# A nanobody on the strands and helix of a DUF1883 protein

The target is a DUF1883 domain-containing protein from Alkalicoccus, possibly just one domain of it. The binding site is mostly strand, with a helical patch and a short stretch of loop.

Target sequence: MAQKQLYRYLREGDTLEVDADDEVQVYLMDLTNFRKYQSSQSFFRYGGKITRSPSRIKVPKTGPWYIVVNSSEHRKKPVHYTISFI

The binder is a 126-residue nanobody, numbered sequentially along its chain instead of by an antibody scheme.

Starting sequence: QVQLVESGGGLVQAGGSLRLSCAVSGRTDDILQVGWFRQAPGKEREFVATIDTFEGVPLYADSVKGRFTISRDTAKNMVFLQMNSLKIEDTALYYCAVEGMGKKRIGNFPDDYDYWGQGTQVTVSS

Predicted structure:
Amino acid sequence: MAQKQLYRYLREGDTLEVDADDEVQVYLMDLTNFRKYQSSQSFFRYGGKITRSPSRIKVPKTGPWYIVVNSSEHRKKPVHYTISFI
Amino acid sequence: QVQLVESGGGLVQAGGSLRLSCAVSGRTDDILQVGWFRQAPGKEREFVATIDTFEGVPLYADSVKGRFTISRDTAKNMVFLQMNSLKIEDTALYYCAVEGMGKKRIGNFPDDYDYWGQGTQVTVSS
């Protein structure tokens, strides 16, 4: 499983627009839930499995967020994706 | 507006250790992440490790996990890559790179990184 993670400060109403050429998993997590995610505990997240492009994830509240992108390596081709902040 | 200078590369025997340094200067208040990437002859540049400037959370490529450690000295604007248990396949030109604030789109590595150093050579011998 290929993984990417990044921090962003986002505002309520911002939208993550995900465009991918194959299935990708995009989680949007606040700091508390990101820490649970890292610790393999139960966590809450926005987004999920993205099977259609474009897909949109709304930012529900202003503050710091972690974005985690997971893509399968079972396929012979890397998944190419773009996330736009609109 | 960001300048990066890598150092610490060299020749080392397999099983040995090296520590790479990246001095970051310029407009450093806009940096979101700092990363190490590497390129072996005839291969594409590949992700090695990143560290964010918020909580200092690292991410590692599977090939280096458990052997390499990325760390940051915020007072000195320095980022380090401690490389232990080096293997011949770790031989590459190692680049420091930064992702800056204000980018409206992101994608696969390494396309997200805006500023790059010149690289420092690491050569692992048997």

All structures and binding effects here are computed, not measured. Each mutant is made from the parent, the best design so far, and replacements are always in the binder.

## The strands and their rim

The first mutant changes D to S at position 52 and N to K at position 108, which is predicted to compromise affinity severely. The binder's D52, in CDR2, hydrogen-bonds to target Y66, while its N108, in CDR3, bonds to the backbone of target V79 and Y81. The mutant has no reliable pose. Serine may be too short, or lysine too long, to keep those bonds.

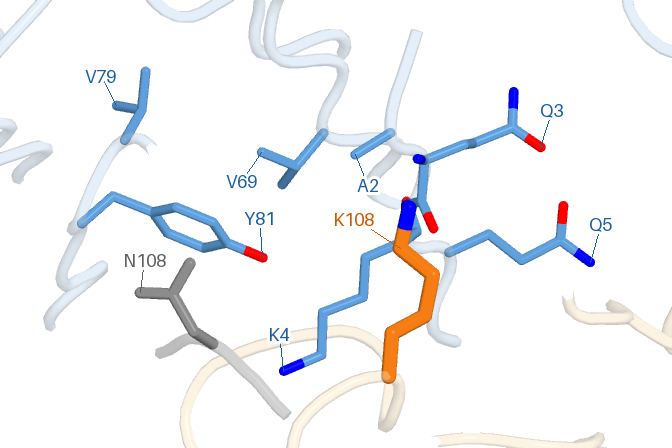
N to K at position 108, overlaid on the parent's pose near target K4, V79 and Y81, with the old side chain gray, the new one orange and target residues blue. These views use one predicted model apiece and draw its polar contacts as dashes; the text goes by what most predictions agree on, which may be fewer bonds.

With L to R at position 59 and F to S at position 109, the binder is predicted to fall far short of the parent. Both original side chains lie against target K4, and the leucine also touches target Q3 and Q5. No clear binding mode emerges; arginine may be unwelcome beside a positive lysine.

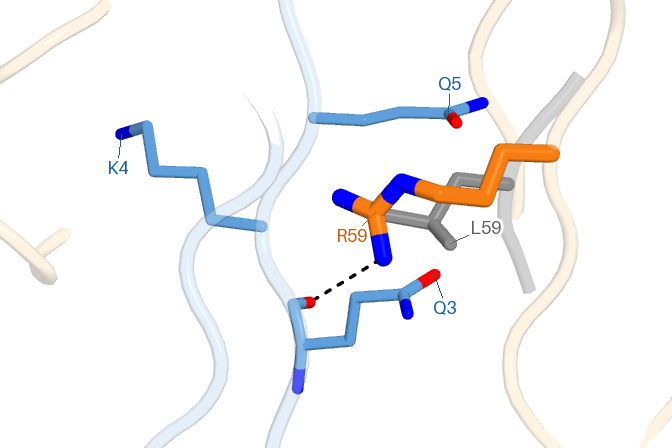
L to R at position 59, with target Q3, K4 and Q5.

For L to I at position 59 and K to R at position 104, the forecast is a steep decline. The arginine keeps the backbone hydrogen bond to target F85. The isoleucine, however, leaves target Q3 and K4, touching Q5 and F34, and the backbone bond from the binder's P58 moves from target Q5 to Q38. Branching closer to the backbone may suit this spot poorly.

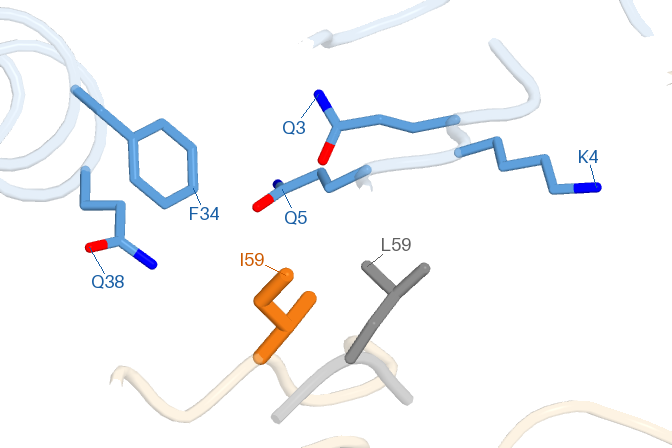
L to I at position 59, with target Q3, K4, Q5, F34 and Q38.

## Around target Y7 and L6

Replacing F with W at position 54 and R with N at position 105 lowers predicted affinity. Tryptophan meets the same target residues as phenylalanine: Y7, L31, P64 and Y66. Asparagine stays on target T82 and adds a hydrogen bond to S84, but the binder's K104 loses its backbone bond to target F85. That loss or the bulkier ring could be responsible.

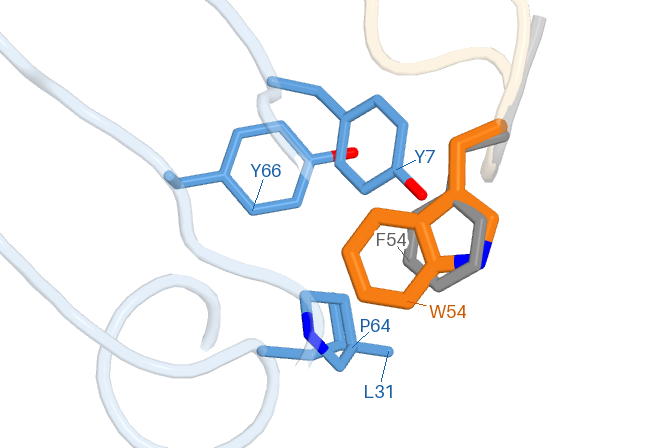
F to W at position 54, with target Y7, L31, P64 and Y66.

A mutant with L to Q at position 32, Q to D at position 33 and F to A at position 54 badly underperforms the parent in prediction. In the parent, the two CDR1 residues cover target L6, Y7 and R8. The mutant's placement is uncertain, perhaps because alanine leaves the hydrophobic patch around target Y7 and Y66 bare.

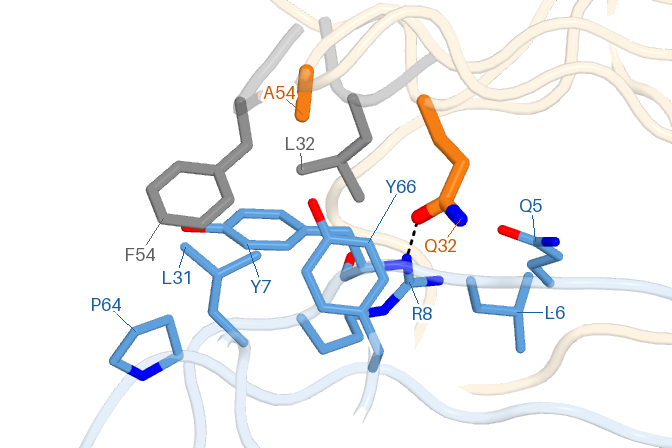
F to A at position 54 and L to Q at position 32, with target Y7, R8, P64 and Y66.

Next come D to M at position 52, F to M at position 54 and I to F at position 106, with a large predicted decline and no dependable pose. Methionine cannot reproduce aspartate's bond to target Y66. The binder's I106 nestles against target L6, I83 and F85 and pairs backbones with I83, an arrangement a ring might crowd.

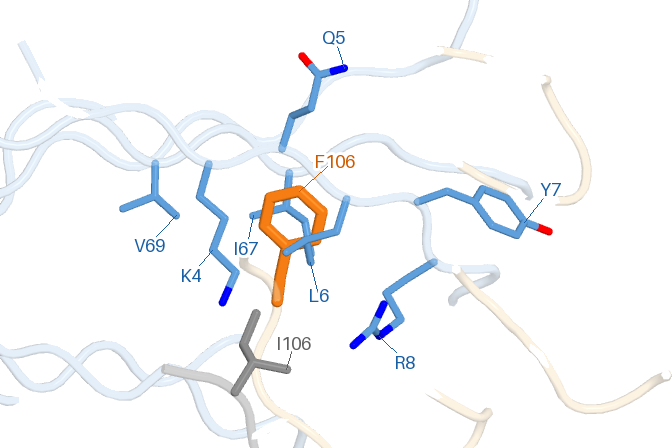
I to F at position 106, overlaid on the parent's pose near target K4, L6 and R8.

Changing K to F at position 104 and I to T at position 106 is expected to weaken binding sharply, and the complex is poorly defined. Both parent residues make backbone bonds to the target, which the replacements could in principle keep. Threonine, though, offers target L6 and F85 less hydrophobic surface.

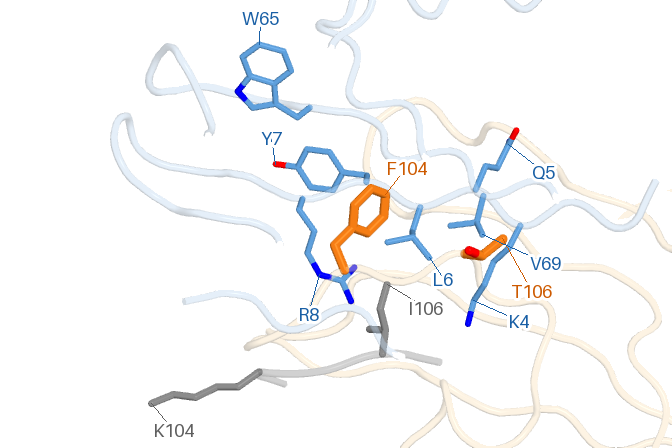
I to T at position 106 and K to F at position 104, overlaid on the parent's pose near target L6, Y7 and R8.

## From the helix across to the strands

With E to V at position 55 and V to I at position 57, the binder is predicted to outperform the parent. Valine gives up a salt bridge to target R35 but stays against L31, and isoleucine reaches target Y66 as well as F34. The binder's Q33 gains a hydrogen bond to the backbone of target Y7, and its D52 now touches that tyrosine. Nonpolar contact seems to outweigh the lost charge pair. This mutant becomes the parent.

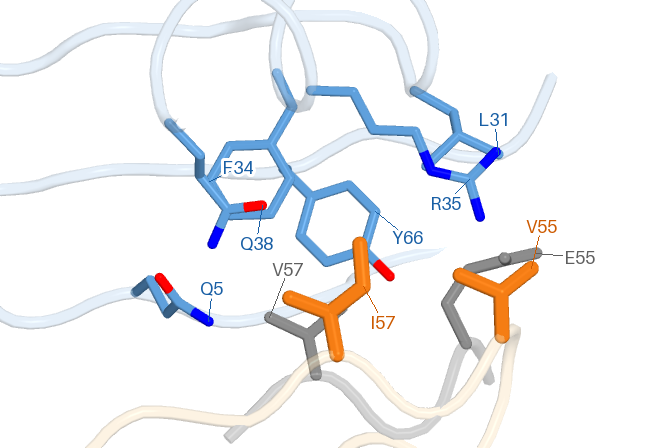
V to I at position 57 and E to V at position 55, with target L31, F34, R35 and Y66.

Combining V to I at position 55, L to V at position 59 and I to R at position 106 brings a steep predicted drop. No credible pose remains. Valine may not span target K4 and Q5 as leucine does, and arginine brings charge to the oily patch at target L6 and F85.

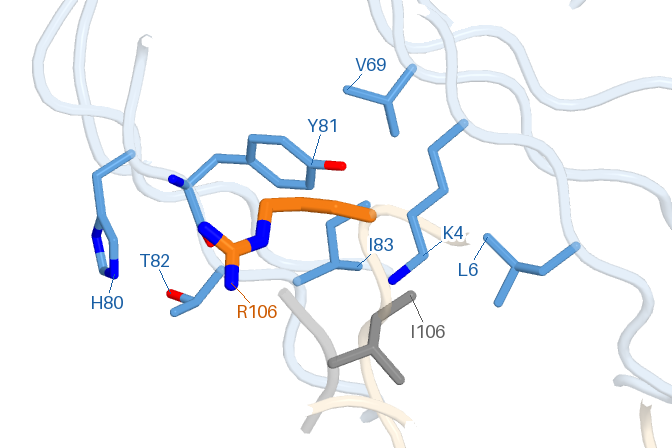
I to R at position 106, overlaid on the parent's pose near target K4, L6 and I83.

The replacements F to D at position 54 and I to V at position 106 heavily compromise modelled affinity and leave the pose unresolved. Valine only trims one carbon from the contact with target L6, I83 and F85. Aspartate is the likelier problem, putting a charge against target Y7, P64 and Y66.

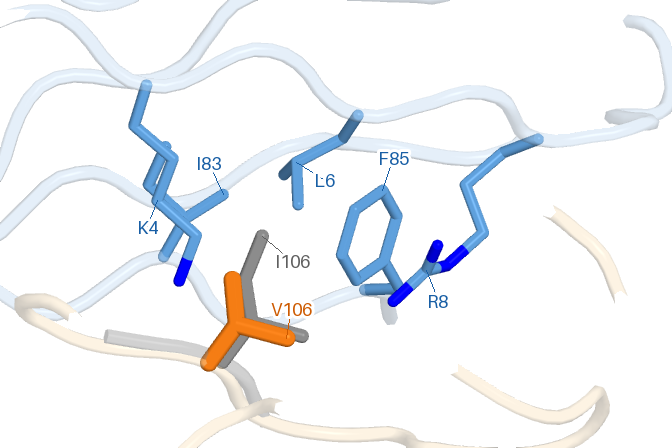
I to V at position 106, with target L6, I83 and F85.

## CDR1 and CDR3 along the strands

Given Q to Y at position 33 and R to I at position 105, the binder is expected to trail the parent badly. The glutamine touches target L6 and bonds to the Y7 backbone, while the arginine rests on target T82. Tyrosine may be too bulky, but without a trustworthy pose the cause stays open.

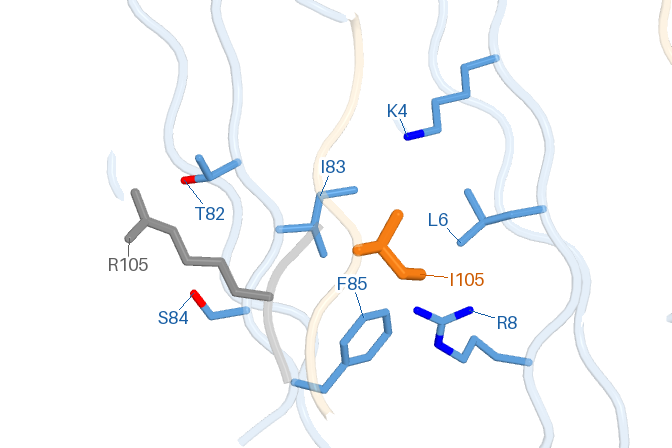
R to I at position 105, overlaid on the parent's pose near target T82, I83 and S84.

For L to A at position 32 and F to G at position 109, the prediction shows no real departure from the parent. Alanine leaves target R8 and only grazes Y7, and glycine loses the contact with target K4. The binder's L59 also leaves K4, and its P58 loses the bond to target Q5. Meanwhile the binder's M101 settles onto target Y7, R8 and Y9, which may compensate. The parent stays.

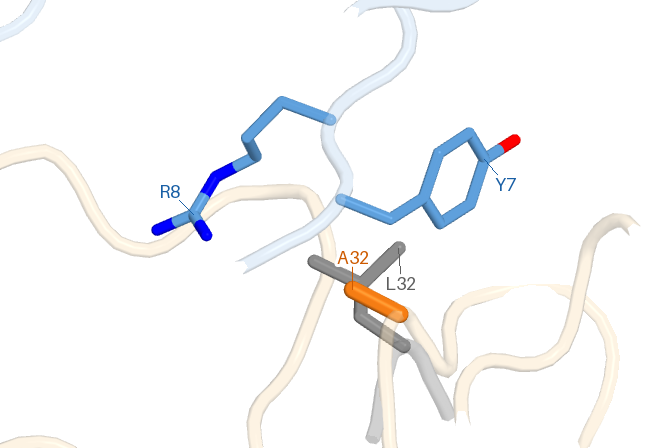
L to A at position 32, with target Y7 and R8.

Changing N to I at position 108 and F to W at position 109 greatly reduces predicted affinity, with no settled pose. Isoleucine has no amide to bond to the backbone of target V79 and Y81, and tryptophan may not fit beside target K4.

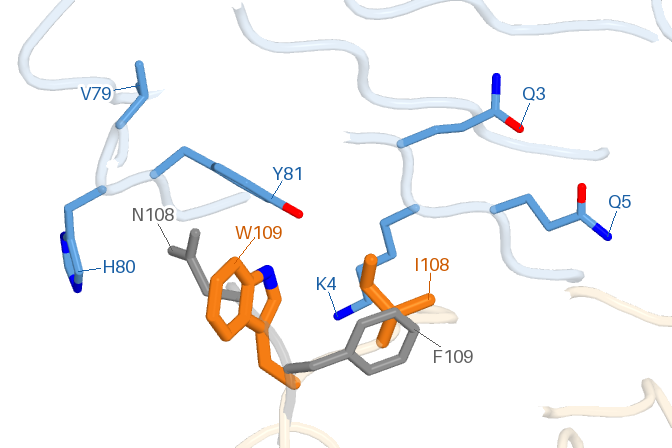
N to I at position 108 and F to W at position 109, overlaid on the parent's pose near target K4, V79 and Y81.

A binder carrying Q to M at position 33 and P to T at position 58 is modelled as far weaker than the parent, and cannot be placed with confidence. Methionine cannot make glutamine's bond to the target Y7 backbone. Losing proline may also loosen the backbone that bonds to target Q5.

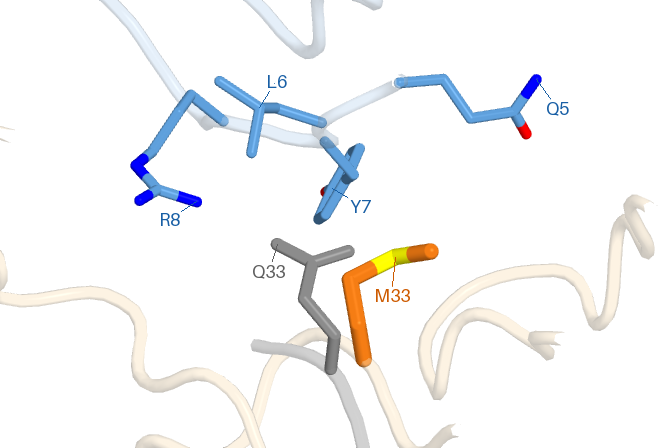
Q to M at position 33, with target L6, Y7 and R8.

## Target Y66, K4 and their neighbors

With L to A at position 32, D to E at position 52 and I to V at position 57, predicted affinity declines sharply. The pose shifts. Alanine loses its hold on the target, glutamate keeps the bond to target Y66 but leaves Y7, and valine trades target Y66 for Q38. The binder's Q33, F54 and V55 lose contact with the target's Y7 backbone, P64 and L31, respectively, although its V55 gains Y66 and its E99 pairs with target K4. Since the alanine was tolerated earlier, the longer acid may be displacing CDR2.

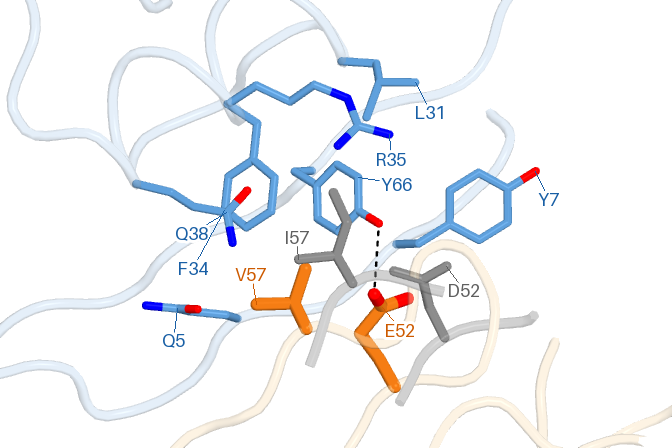
I to V at position 57 and D to E at position 52, with target Y7, F34, Q38 and Y66.

Together, D to N at position 52, I to F at position 106 and N to T at position 108 are predicted to cost much of the affinity. No convincing pose is found. These replacements disturb the contacts with target Y66, L6 and Y81 at once, so none can be singled out.

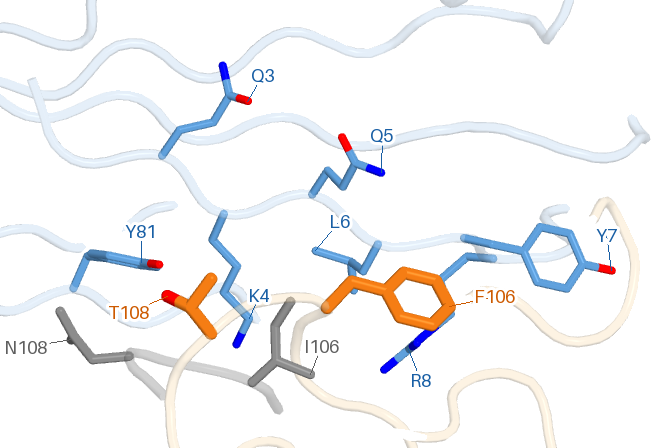
I to F at position 106 and N to T at position 108, overlaid on the parent's pose near target K4, L6 and Y81.

Pairing L to R at position 59 with F to N at position 109 leaves the binder far behind the parent in prediction, and its pose unclear. Both contacts with target K4 change again. Because glycine was tolerated at position 109, suspicion falls on the arginine.

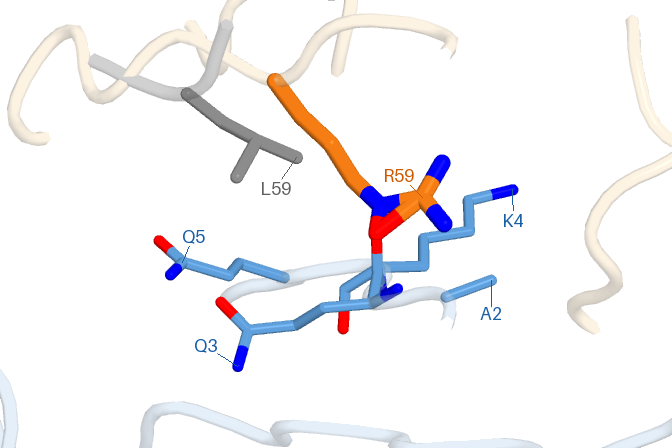
L to R at position 59, with target Q3, K4 and Q5.

For F to L at position 54, V to I at position 55 and I to N at position 57, the prediction is an improvement over the parent. Leucine keeps the contacts with target Y7, P64 and Y66, and isoleucine extends from target L31 to F34 and Y66. Asparagine leaves Y66, stays on F34 and hydrogen-bonds to target Q5 and Q38. The binder's T53 gains a bond to target Y7, while its Q33 and P58 lose theirs. Position 55 seems to take over the hydrophobic job, freeing position 57 for polar partners. All three replacements are kept.

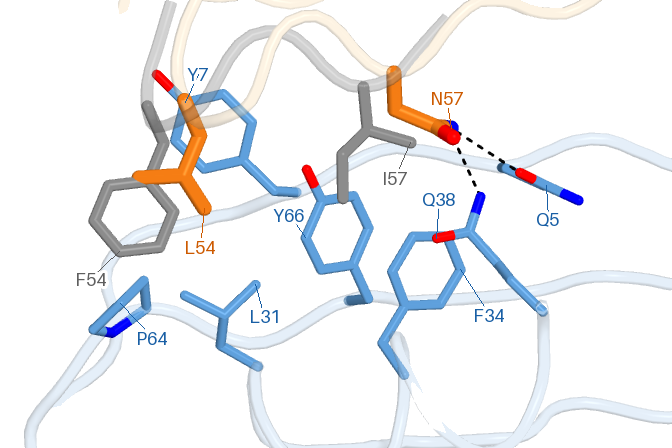
I to N at position 57 and F to L at position 54, with target Q5, Y7, F34, Q38 and Y66.

## The whole interface

That mutant is the best overall, with a confidently modelled interface and far better predicted binding than the start. It differs only in CDR2, carrying L54, I55 and N57.

Final sequence: QVQLVESGGGLVQAGGSLRLSCAVSGRTDDILQVGWFRQAPGKEREFVATIDTLIGNPLYADSVKGRFTISRDTAKNMVFLQMNSLKIEDTALYYCAVEGMGKKRIGNFPDDYDYWGQGTQVTVSS

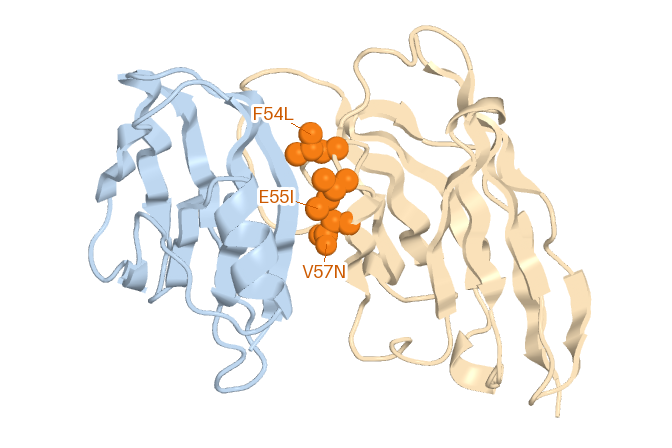
The final complex, with the target pale blue, the binder pale orange and side chains that differ from the start as orange spheres.

Since replacements always came in groups, single-position preferences are inferences. In CDR2, the predictions favor hydrophobic side chains at positions 54 and 55 over target Y7, L31, F34, P64 and Y66, and an amide at 57 between target Q5 and Q38. They also favor keeping the binder's D52 for target Y66 and its L59 along target K4 and Q5.

Elsewhere, they favor keeping the binder's Q33 beside target L6, its I106 against L6 and F85 with a backbone bond to I83, and its N108 on the backbone of target V79 and Y81. In the final model, the binder's E99, K103 and D112 pair with target R8, D14 and K4, respectively, though none was varied.

The large side chains at binder positions 32 and 109, and the salt bridge to target R35, appear dispensable. The predictions argue against charge at positions 54, 59 and 106, a tiny side chain at 54, a ring at 106, and giving up the short polar groups at 52 and 108.